The target is a DUF86 domain-containing protein from Planctomycetota, possibly just one domain of it. The site comprises two helical stretches and the loop joining them, and the starting minibinder meets it with its second and third helices.

Target sequence: MRDPRKYLFDIADSCQFLIEFTSNRKLDDYKKSRAFRSAVERELQIIGEAMAQLDRVSPQTSEKISEYRNIIAFRNIIVHGYDKLNPETVWDIIVEKIEPLLKQTNTAMQEIGE

Starting binder: MTFEEIMEAARETIENPVNYASFKKAINELMAIIVFDDSFTGEEIDEMLEILFEMQDRLDEVYPDEQ

A model of the two together, with the target as the first chain:
Amino acid sequence: MRDPRKYLFDIADSCQFLIEFTSNRKLDDYKKSRAFRSAVERELQIIGEAMAQLDRVSPQTSEKISEYRNIIAFRNIIVHGYDKLNPETVWDIIVEKIEPLLKQTNTAMQEIGE
Amino acid sequence: MTFEEIMEAARETIENPVNYASFKKAINELMAIIVFDDSFTGEEIDEMLEILFEMQDRLDEVYPDEQ
């Protein structure tokens, strides 16, 4: 049986990376750098894949994350064509979604130990 | 917007493209709903994803020289 803590750890780890990686950077930095866009794409894919796996093995745990279905859906959008995405939309996701997701993920991980 | 209103707007955009800017705006609006609006079921999100991909493919078909 796969341990939901593994998937929660992967989500939290990638969220933490994105917060630190985007610190002191701007949308224009993201638009100008292929390496920046590739790193963000990779980390968002990791988050979405880990959320999908979490939902498969422990739906009760994934439900603790308020927008888990939307996170899984966004992974599917990335896989279909990250280069078709409006970079402003990706940047808004980073700025608005990643820190709340990290907090919820950490709370869910703590609650499994209970 | 209700799920039915969202799907009808997406179908209208696919069937009757007006111009690149309005089409792209419709795609971006649907994407924002899928990512940010948590009021839809998993099944509704899956349907919105499917039509989003149809919209993206249609945009490339109708406006191949745009980016």

All structures and effects here are computed, and none has been confirmed by experiment. Each design makes one change to the best design so far and is compared with it. Changed residues belong to the binder, and the residues they contact belong to the target.

## Leucine at 56

We begin with leucine in place of Gln56, which rests against target Lys84 from the third helix. What this produces is weaker predicted binding. The binder has no reliable placement, so the cause is unclear, but simply making this position hydrophobic seems insufficient.

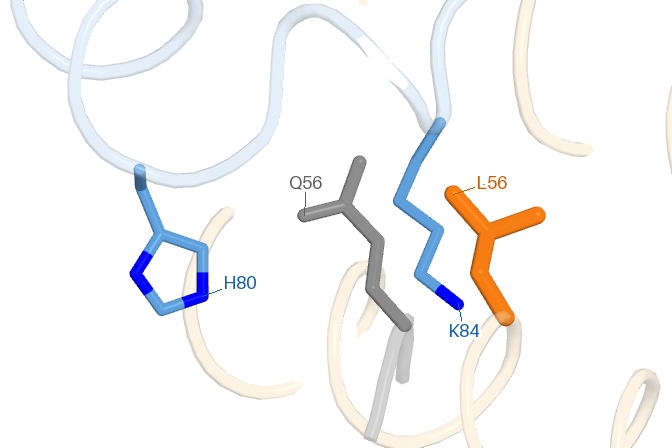
Leucine in place of Gln56 near His80 and Lys84, with the old side chain gray, the new one orange and target residues blue. Here and below, any dashes link polar atoms that lie close in one sampled model; the description keeps to bonds found in a majority of the models.

## Leucine at 53

Phe53, in the same helix, lies against target Asn76, Ile77 and His80. Leucine in its place is likely a major setback. The modelled complex becomes uncertain, perhaps because leucine cannot cover the surface that a flat ring does.

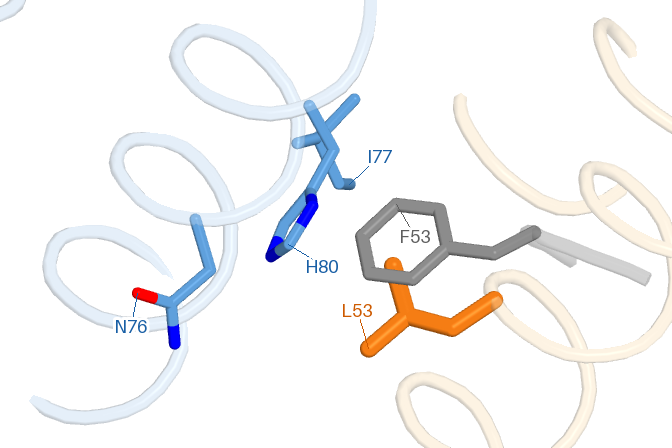
Leucine in place of Phe53, with target Asn76, Ile77 and His80.

## Glutamine at 31

In the second helix, glutamine goes in place of Met31, which contacts target Ile77, Leu85 and Thr89. Predicted binding improves, making this the best design so far. Gln31 still touches Leu85 and hydrogen-bonds to the backbone of Lys84 and Asn86. Its amide probably satisfies polar groups in the target loop that methionine cannot. Binder Ile34 also gains contact with Ile77, and Leu49 with Asn76.

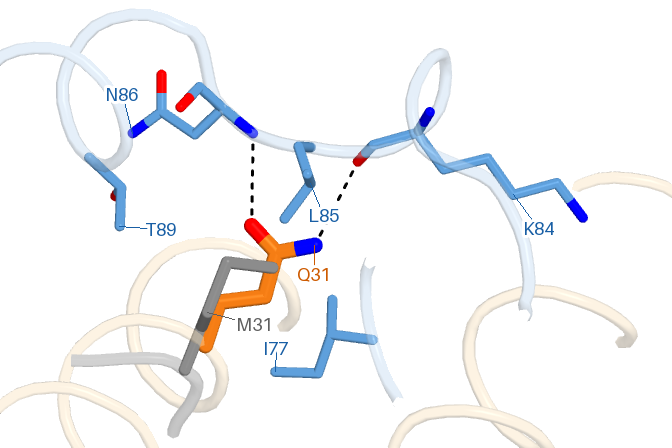
Glutamine in place of Met31, with target Ile77, Lys84, Leu85, Asn86 and Thr89.

## Asparagine at 45

Ile45, in the third helix, only grazes target Arg69, Asn70 and Ala73. Asparagine in its place gives much weaker predicted binding. Asn45 just brushes Arg69, and binder Gln31 loses Leu85. Such light contacts hardly explain the drop; a nonpolar side chain may be needed to support the binder's own packing.

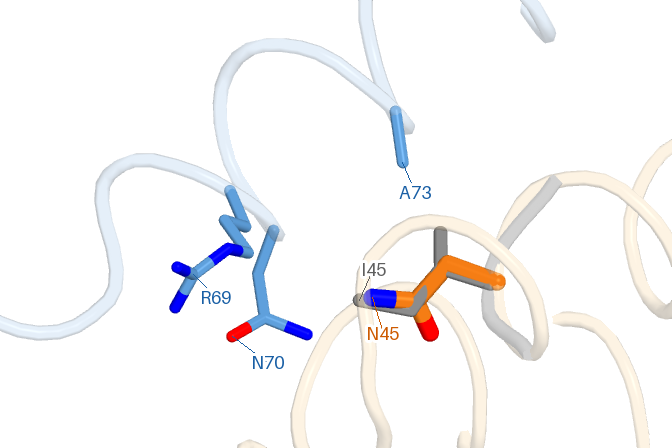
Asparagine in place of Ile45, with target Arg69, Asn70 and Ala73.

## Glutamine at 49

One turn along, Leu49 covers target Ala73, Asn76 and Ile77. Glutamine in its place is likely a severe setback. Gln49 keeps Ala73 and hydrogen-bonds to Asn76, but lets go of Ile77. The new bond apparently cannot repay the lost hydrophobic contact.

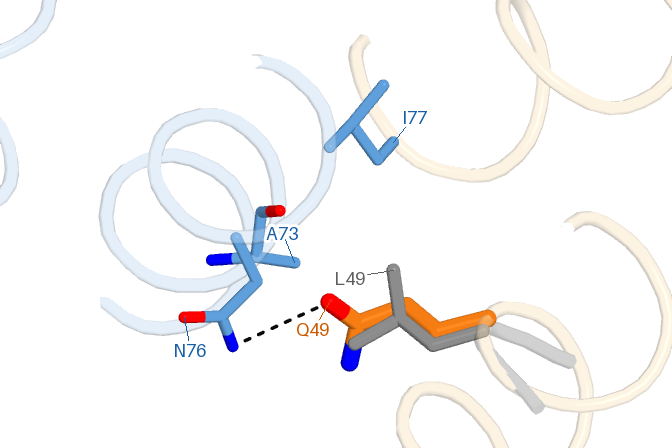
Glutamine in place of Leu49, with target Ala73, Asn76 and Ile77.

## Tyrosine at 60

Next comes tyrosine in place of Asp60, which forms a salt bridge from the third helix to target Lys84. Predicted binding is impaired. Tyrosine finds no lasting partner, while binder Gln31 loses Leu85 and Gln56 loses Lys84. The charge pair probably helps hold this end of the interface together.

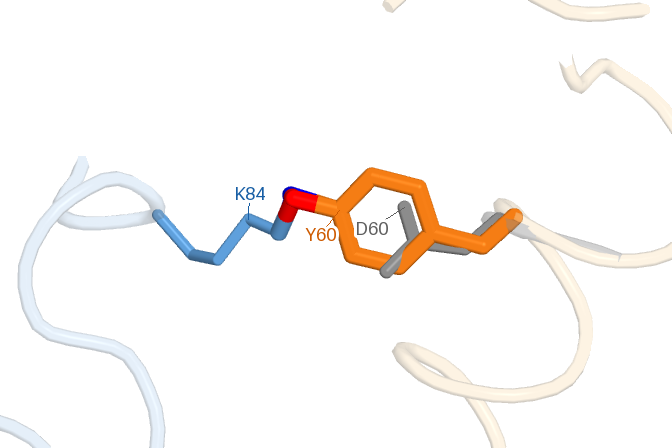
Tyrosine in place of Asp60, with target Lys84.

## Phenylalanine at 56

We return to Gln56, still against target Lys84, with phenylalanine in its place. The result is tighter predicted binding, and this becomes the best design so far. The ring contacts His80 and Gly81 as well as Lys84, although binder Gln31 loses Leu85 and Leu49 loses Asn76. A flat face probably suits the exposed backbone around a glycine better than branched leucine does, though leucine was tried before Gln31 was present.

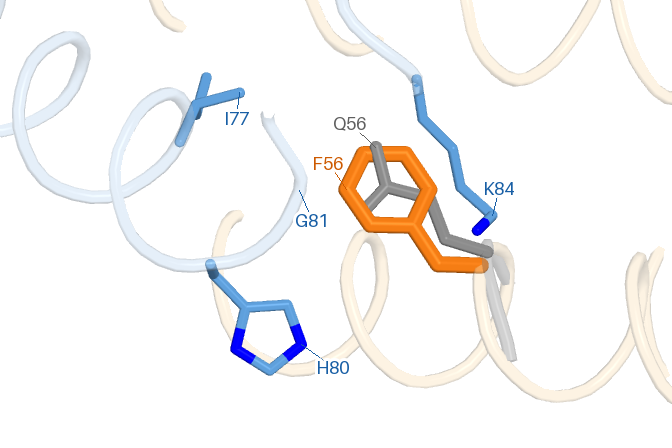
Phenylalanine in place of Gln56, with target Ile77, His80, Gly81 and Lys84.

## Methionine at 45

Methionine in place of Ile45, which skims target Arg69, Asn70 and Ala73, is likely a wash, so isoleucine stays. Met45 settles against Ala73, and binder Leu49 regains Asn76. Taken with asparagine, this suggests that nonpolar character matters more here than exact shape.

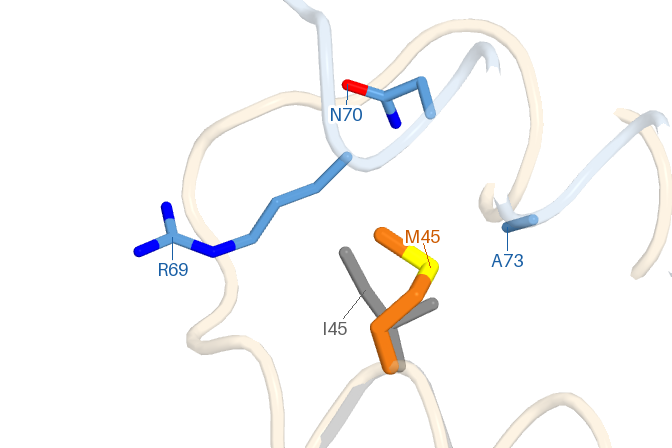
Methionine in place of Ile45, with target Arg69, Asn70 and Ala73.

## Aspartate at 24

The binder now takes aspartate in place of Lys24, a second-helix residue in marginal contact with target Lys84. Predicted binding suffers. Despite its complementary charge, Asp24 makes no persistent target contact, while the binder's terminal Gln67 gains a hydrogen bond to Lys84. These contacts do not explain the loss.

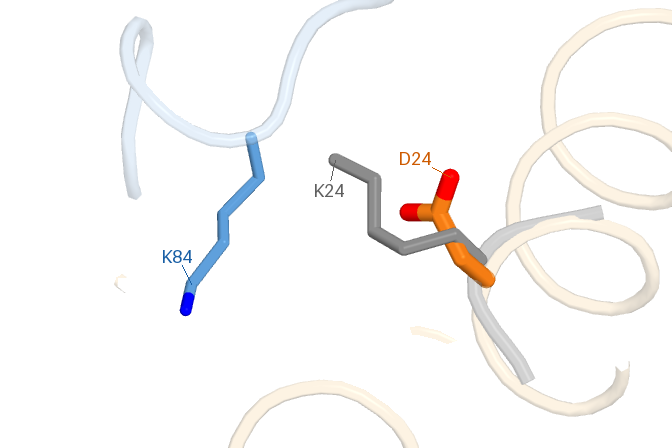
Aspartate in place of Lys24, with target Lys84.

## Phenylalanine at 33

Ile33, in the second helix, scarcely reaches target Asn70. Phenylalanine in its place weakens predicted binding. The ring engages Asn70 no better, though binder Phe36 picks up Thr89. The interface offers no clear explanation; the extra bulk may disturb the binder itself.

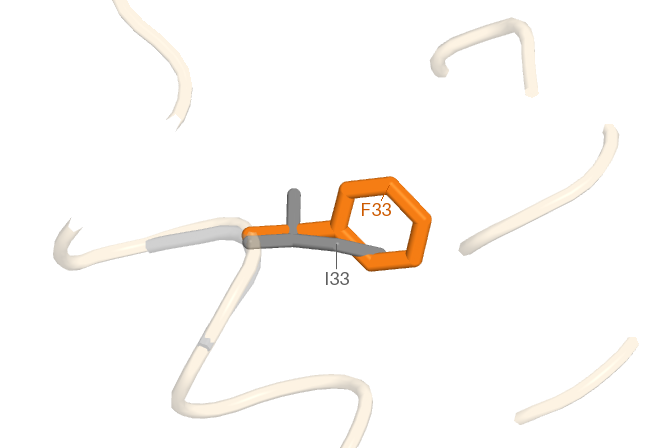
Phenylalanine in place of Ile33, with no target residue near enough to draw.

## Lysine at 37

Asp37, in the loop between the two contacting helices, makes a backbone hydrogen bond to target Asn70. Lysine in its place likely makes no real difference and is not kept. The bond survives charge reversal, presumably because it needs only the main chain.

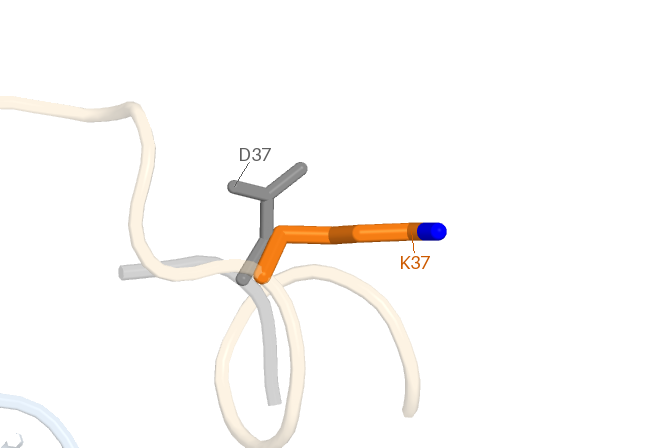
Lysine in place of Asp37, with no target residue near enough to draw.

## Methionine at 34

Here we have methionine in place of Ile34, which touches target Ile77 from the second helix and bonds to Asn70 through its backbone. Predicted binding is badly impaired. Both interactions persist, but binder Leu49 trades Ala73 for Asn76. The long, unbranched chain may unsettle neighboring packing, although the contacts hardly account for so large an effect.

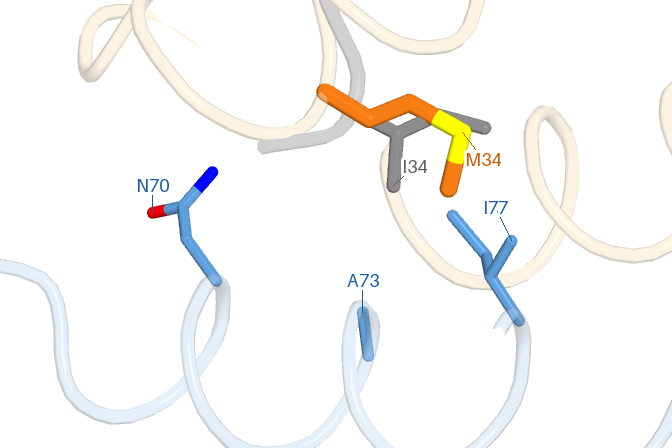
Methionine in place of Ile34, with target Asn70, Ala73 and Ile77.

## Valine at 53

Phe53 now lies against target Ile77 and His80. What valine in its place produces is far weaker predicted binding. As with leucine, no dependable arrangement emerges, which suggests that smaller aliphatic groups cannot stand in for this ring.

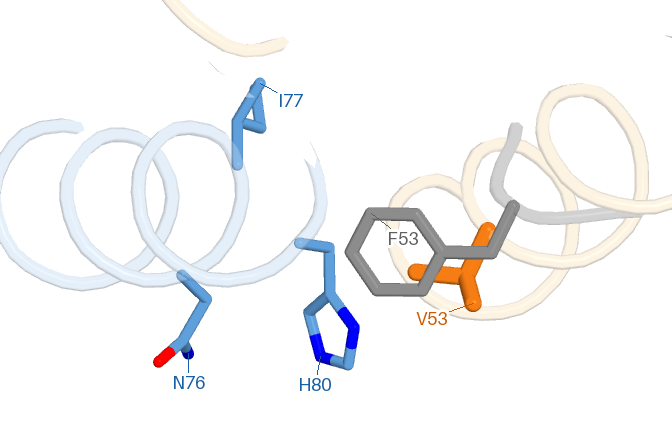
Valine in place of Phe53, with target Asn76, Ile77 and His80.

## Tyrosine at 37

Tyrosine in place of Asp37, whose backbone bonds to target Asn70, is likely a wash, and aspartate remains. The bond holds and the ring adds no contact. Acidic, basic and aromatic side chains seem interchangeable here.

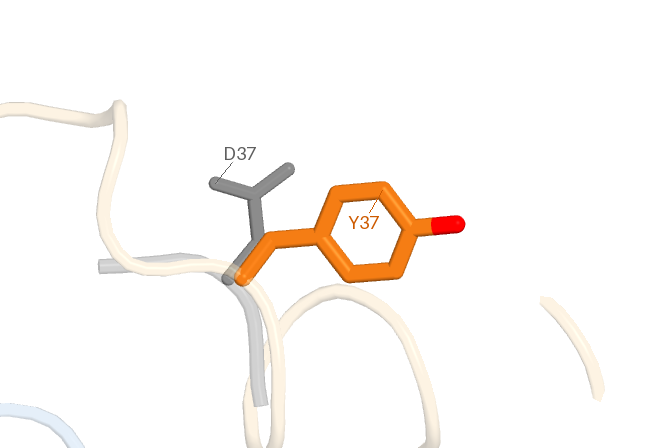
Tyrosine in place of Asp37, with no target residue near enough to draw.

## Isoleucine at 49

The next change is isoleucine in place of Leu49, which spans target Ala73 and Ile77. Predicted binding falls sharply. Ile49 keeps Ala73 but, like glutamine, misses Ile77. Since the two isomers are similarly hydrophobic, leucine's branching farther from the backbone probably provides the necessary reach.

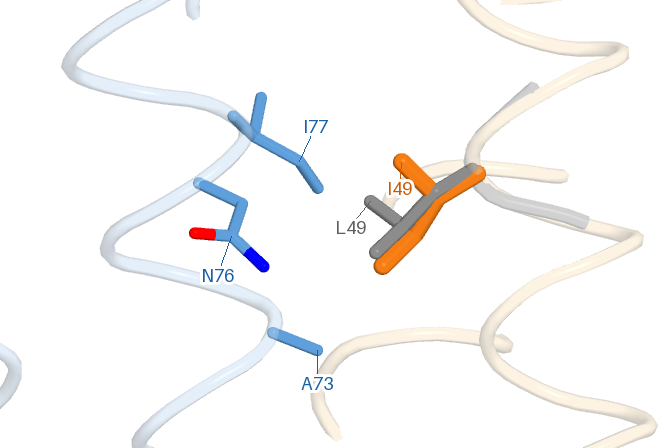
Isoleucine in place of Leu49, with target Ala73, Asn76 and Ile77.

## Valine at 52

Leu52 also meets target Ile77 from the third helix. Valine in its place yields much weaker predicted binding. Val52 has no stable target contact, although binder Leu49 gains Asn76. The shorter side chain probably leaves a gap beside Ile77.

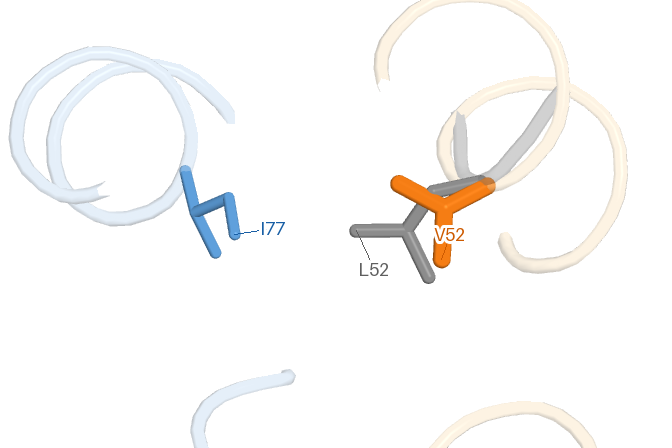
Valine in place of Leu52, with target Ile77.

## Leucine at 34

Ile34 contributes its backbone bond to target Asn70 and its contact with Ile77. Leucine in its place is likely neutral and is not adopted. Both interactions remain, and binder Ile45 closes on Arg69. Given the methionine result, a branched hydrophobic side chain appears to suit this space.

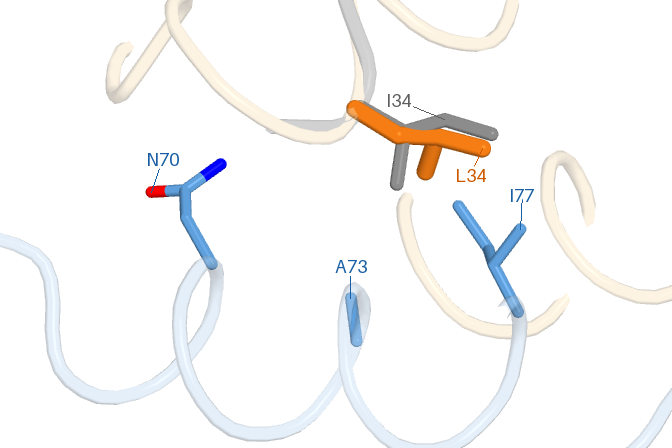
Leucine in place of Ile34, with target Asn70, Ala73 and Ile77.

## Alanine at 35

In the second helix, alanine goes in place of Val35, which contacts target Phe74, Thr89 and Ile93. Predicted binding is enhanced, giving a new best design so far. Ala35 keeps Phe74 and Ile93 but releases Thr89. Binder Ile45 gains Arg69 and Leu49 gains Asn76, while Asp60 comes near the like-charged Asp83. A smaller, helix-favoring residue may let the binder seat more snugly.

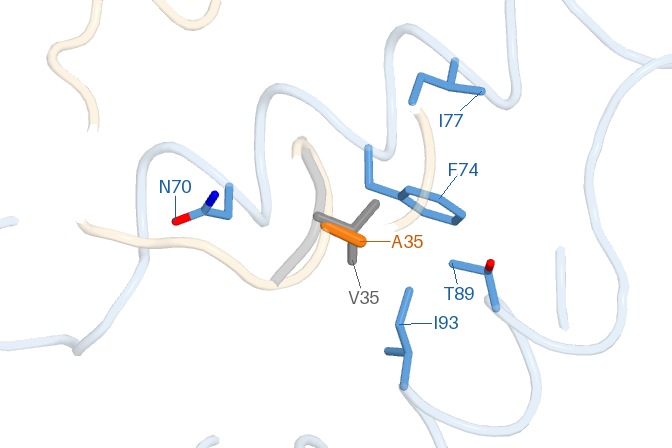
Alanine in place of Val35, with target Asn70, Phe74, Ile77, Thr89 and Ile93.

## Isoleucine at 36

Neighboring Phe36 lies across target Asp92, Ile93 and Lys97. Isoleucine in its place leaves predicted binding essentially unaltered, so phenylalanine stays. Ile36 retains only Lys97 and binder Ala35 loses Ile93, but Gln31 gains packing against Leu85 and Asn86. The shifts may offset one another.

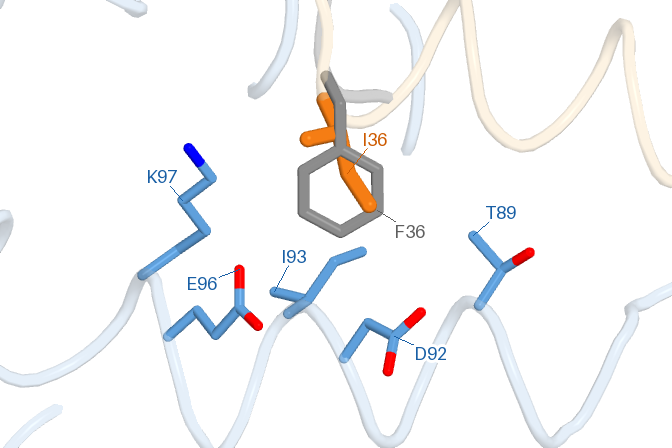
Isoleucine in place of Phe36, with target Asp92, Ile93, Glu96, Lys97 and Thr89.

## What this target wants

The best design overall carries glutamine in place of Met31, alanine in place of Val35 and phenylalanine in place of Gln56. Its modelled interface is confident, and its predicted binding is far better than the starting binder's.

Final binder: MTFEEIMEAARETIENPVNYASFKKAINELQAIIAFDDSFTGEEIDEMLEILFEMFDRLDEVYPDEQ

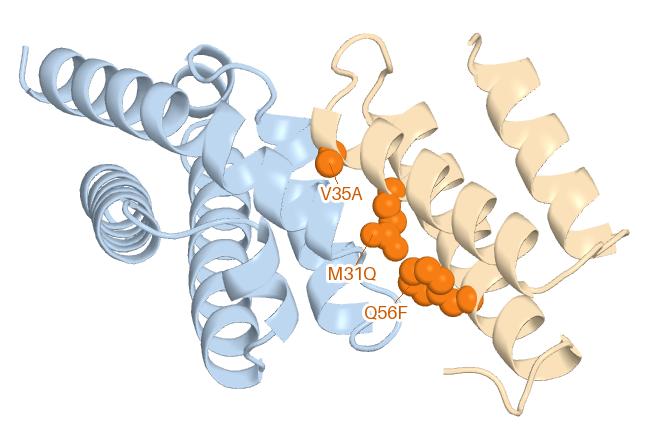
The final complex, with the target pale blue, the binder pale orange and side chains that differ from the start as orange spheres.

The predictions favor a closely fitted hydrophobic cluster around target Ile77: isoleucine or leucine at binder position 34, leucine at 49 and 52, and phenylalanine at 53, which also meets His80. Beside it, they favor a nonpolar residue at 45 and small alanine at 35, facing Phe74 and Ile93.

At the target loop, they favor glutamine at 31 for backbone hydrogen bonds, phenylalanine at 56 against Gly81 and Lys84, and aspartate at 60 to pair with Lys84. Target Asn70 bonds to the binder's backbone at 34 and 37, with considerable side-chain freedom at 37 and some at neighboring 36.

The predictions argue most strongly against smaller side chains at 52 or 53, polar ones at 45 or 49, isoleucine at 49 and methionine at 34. They also disfavor leucine at 56, tyrosine at 60, aspartate at 24 and phenylalanine at 33.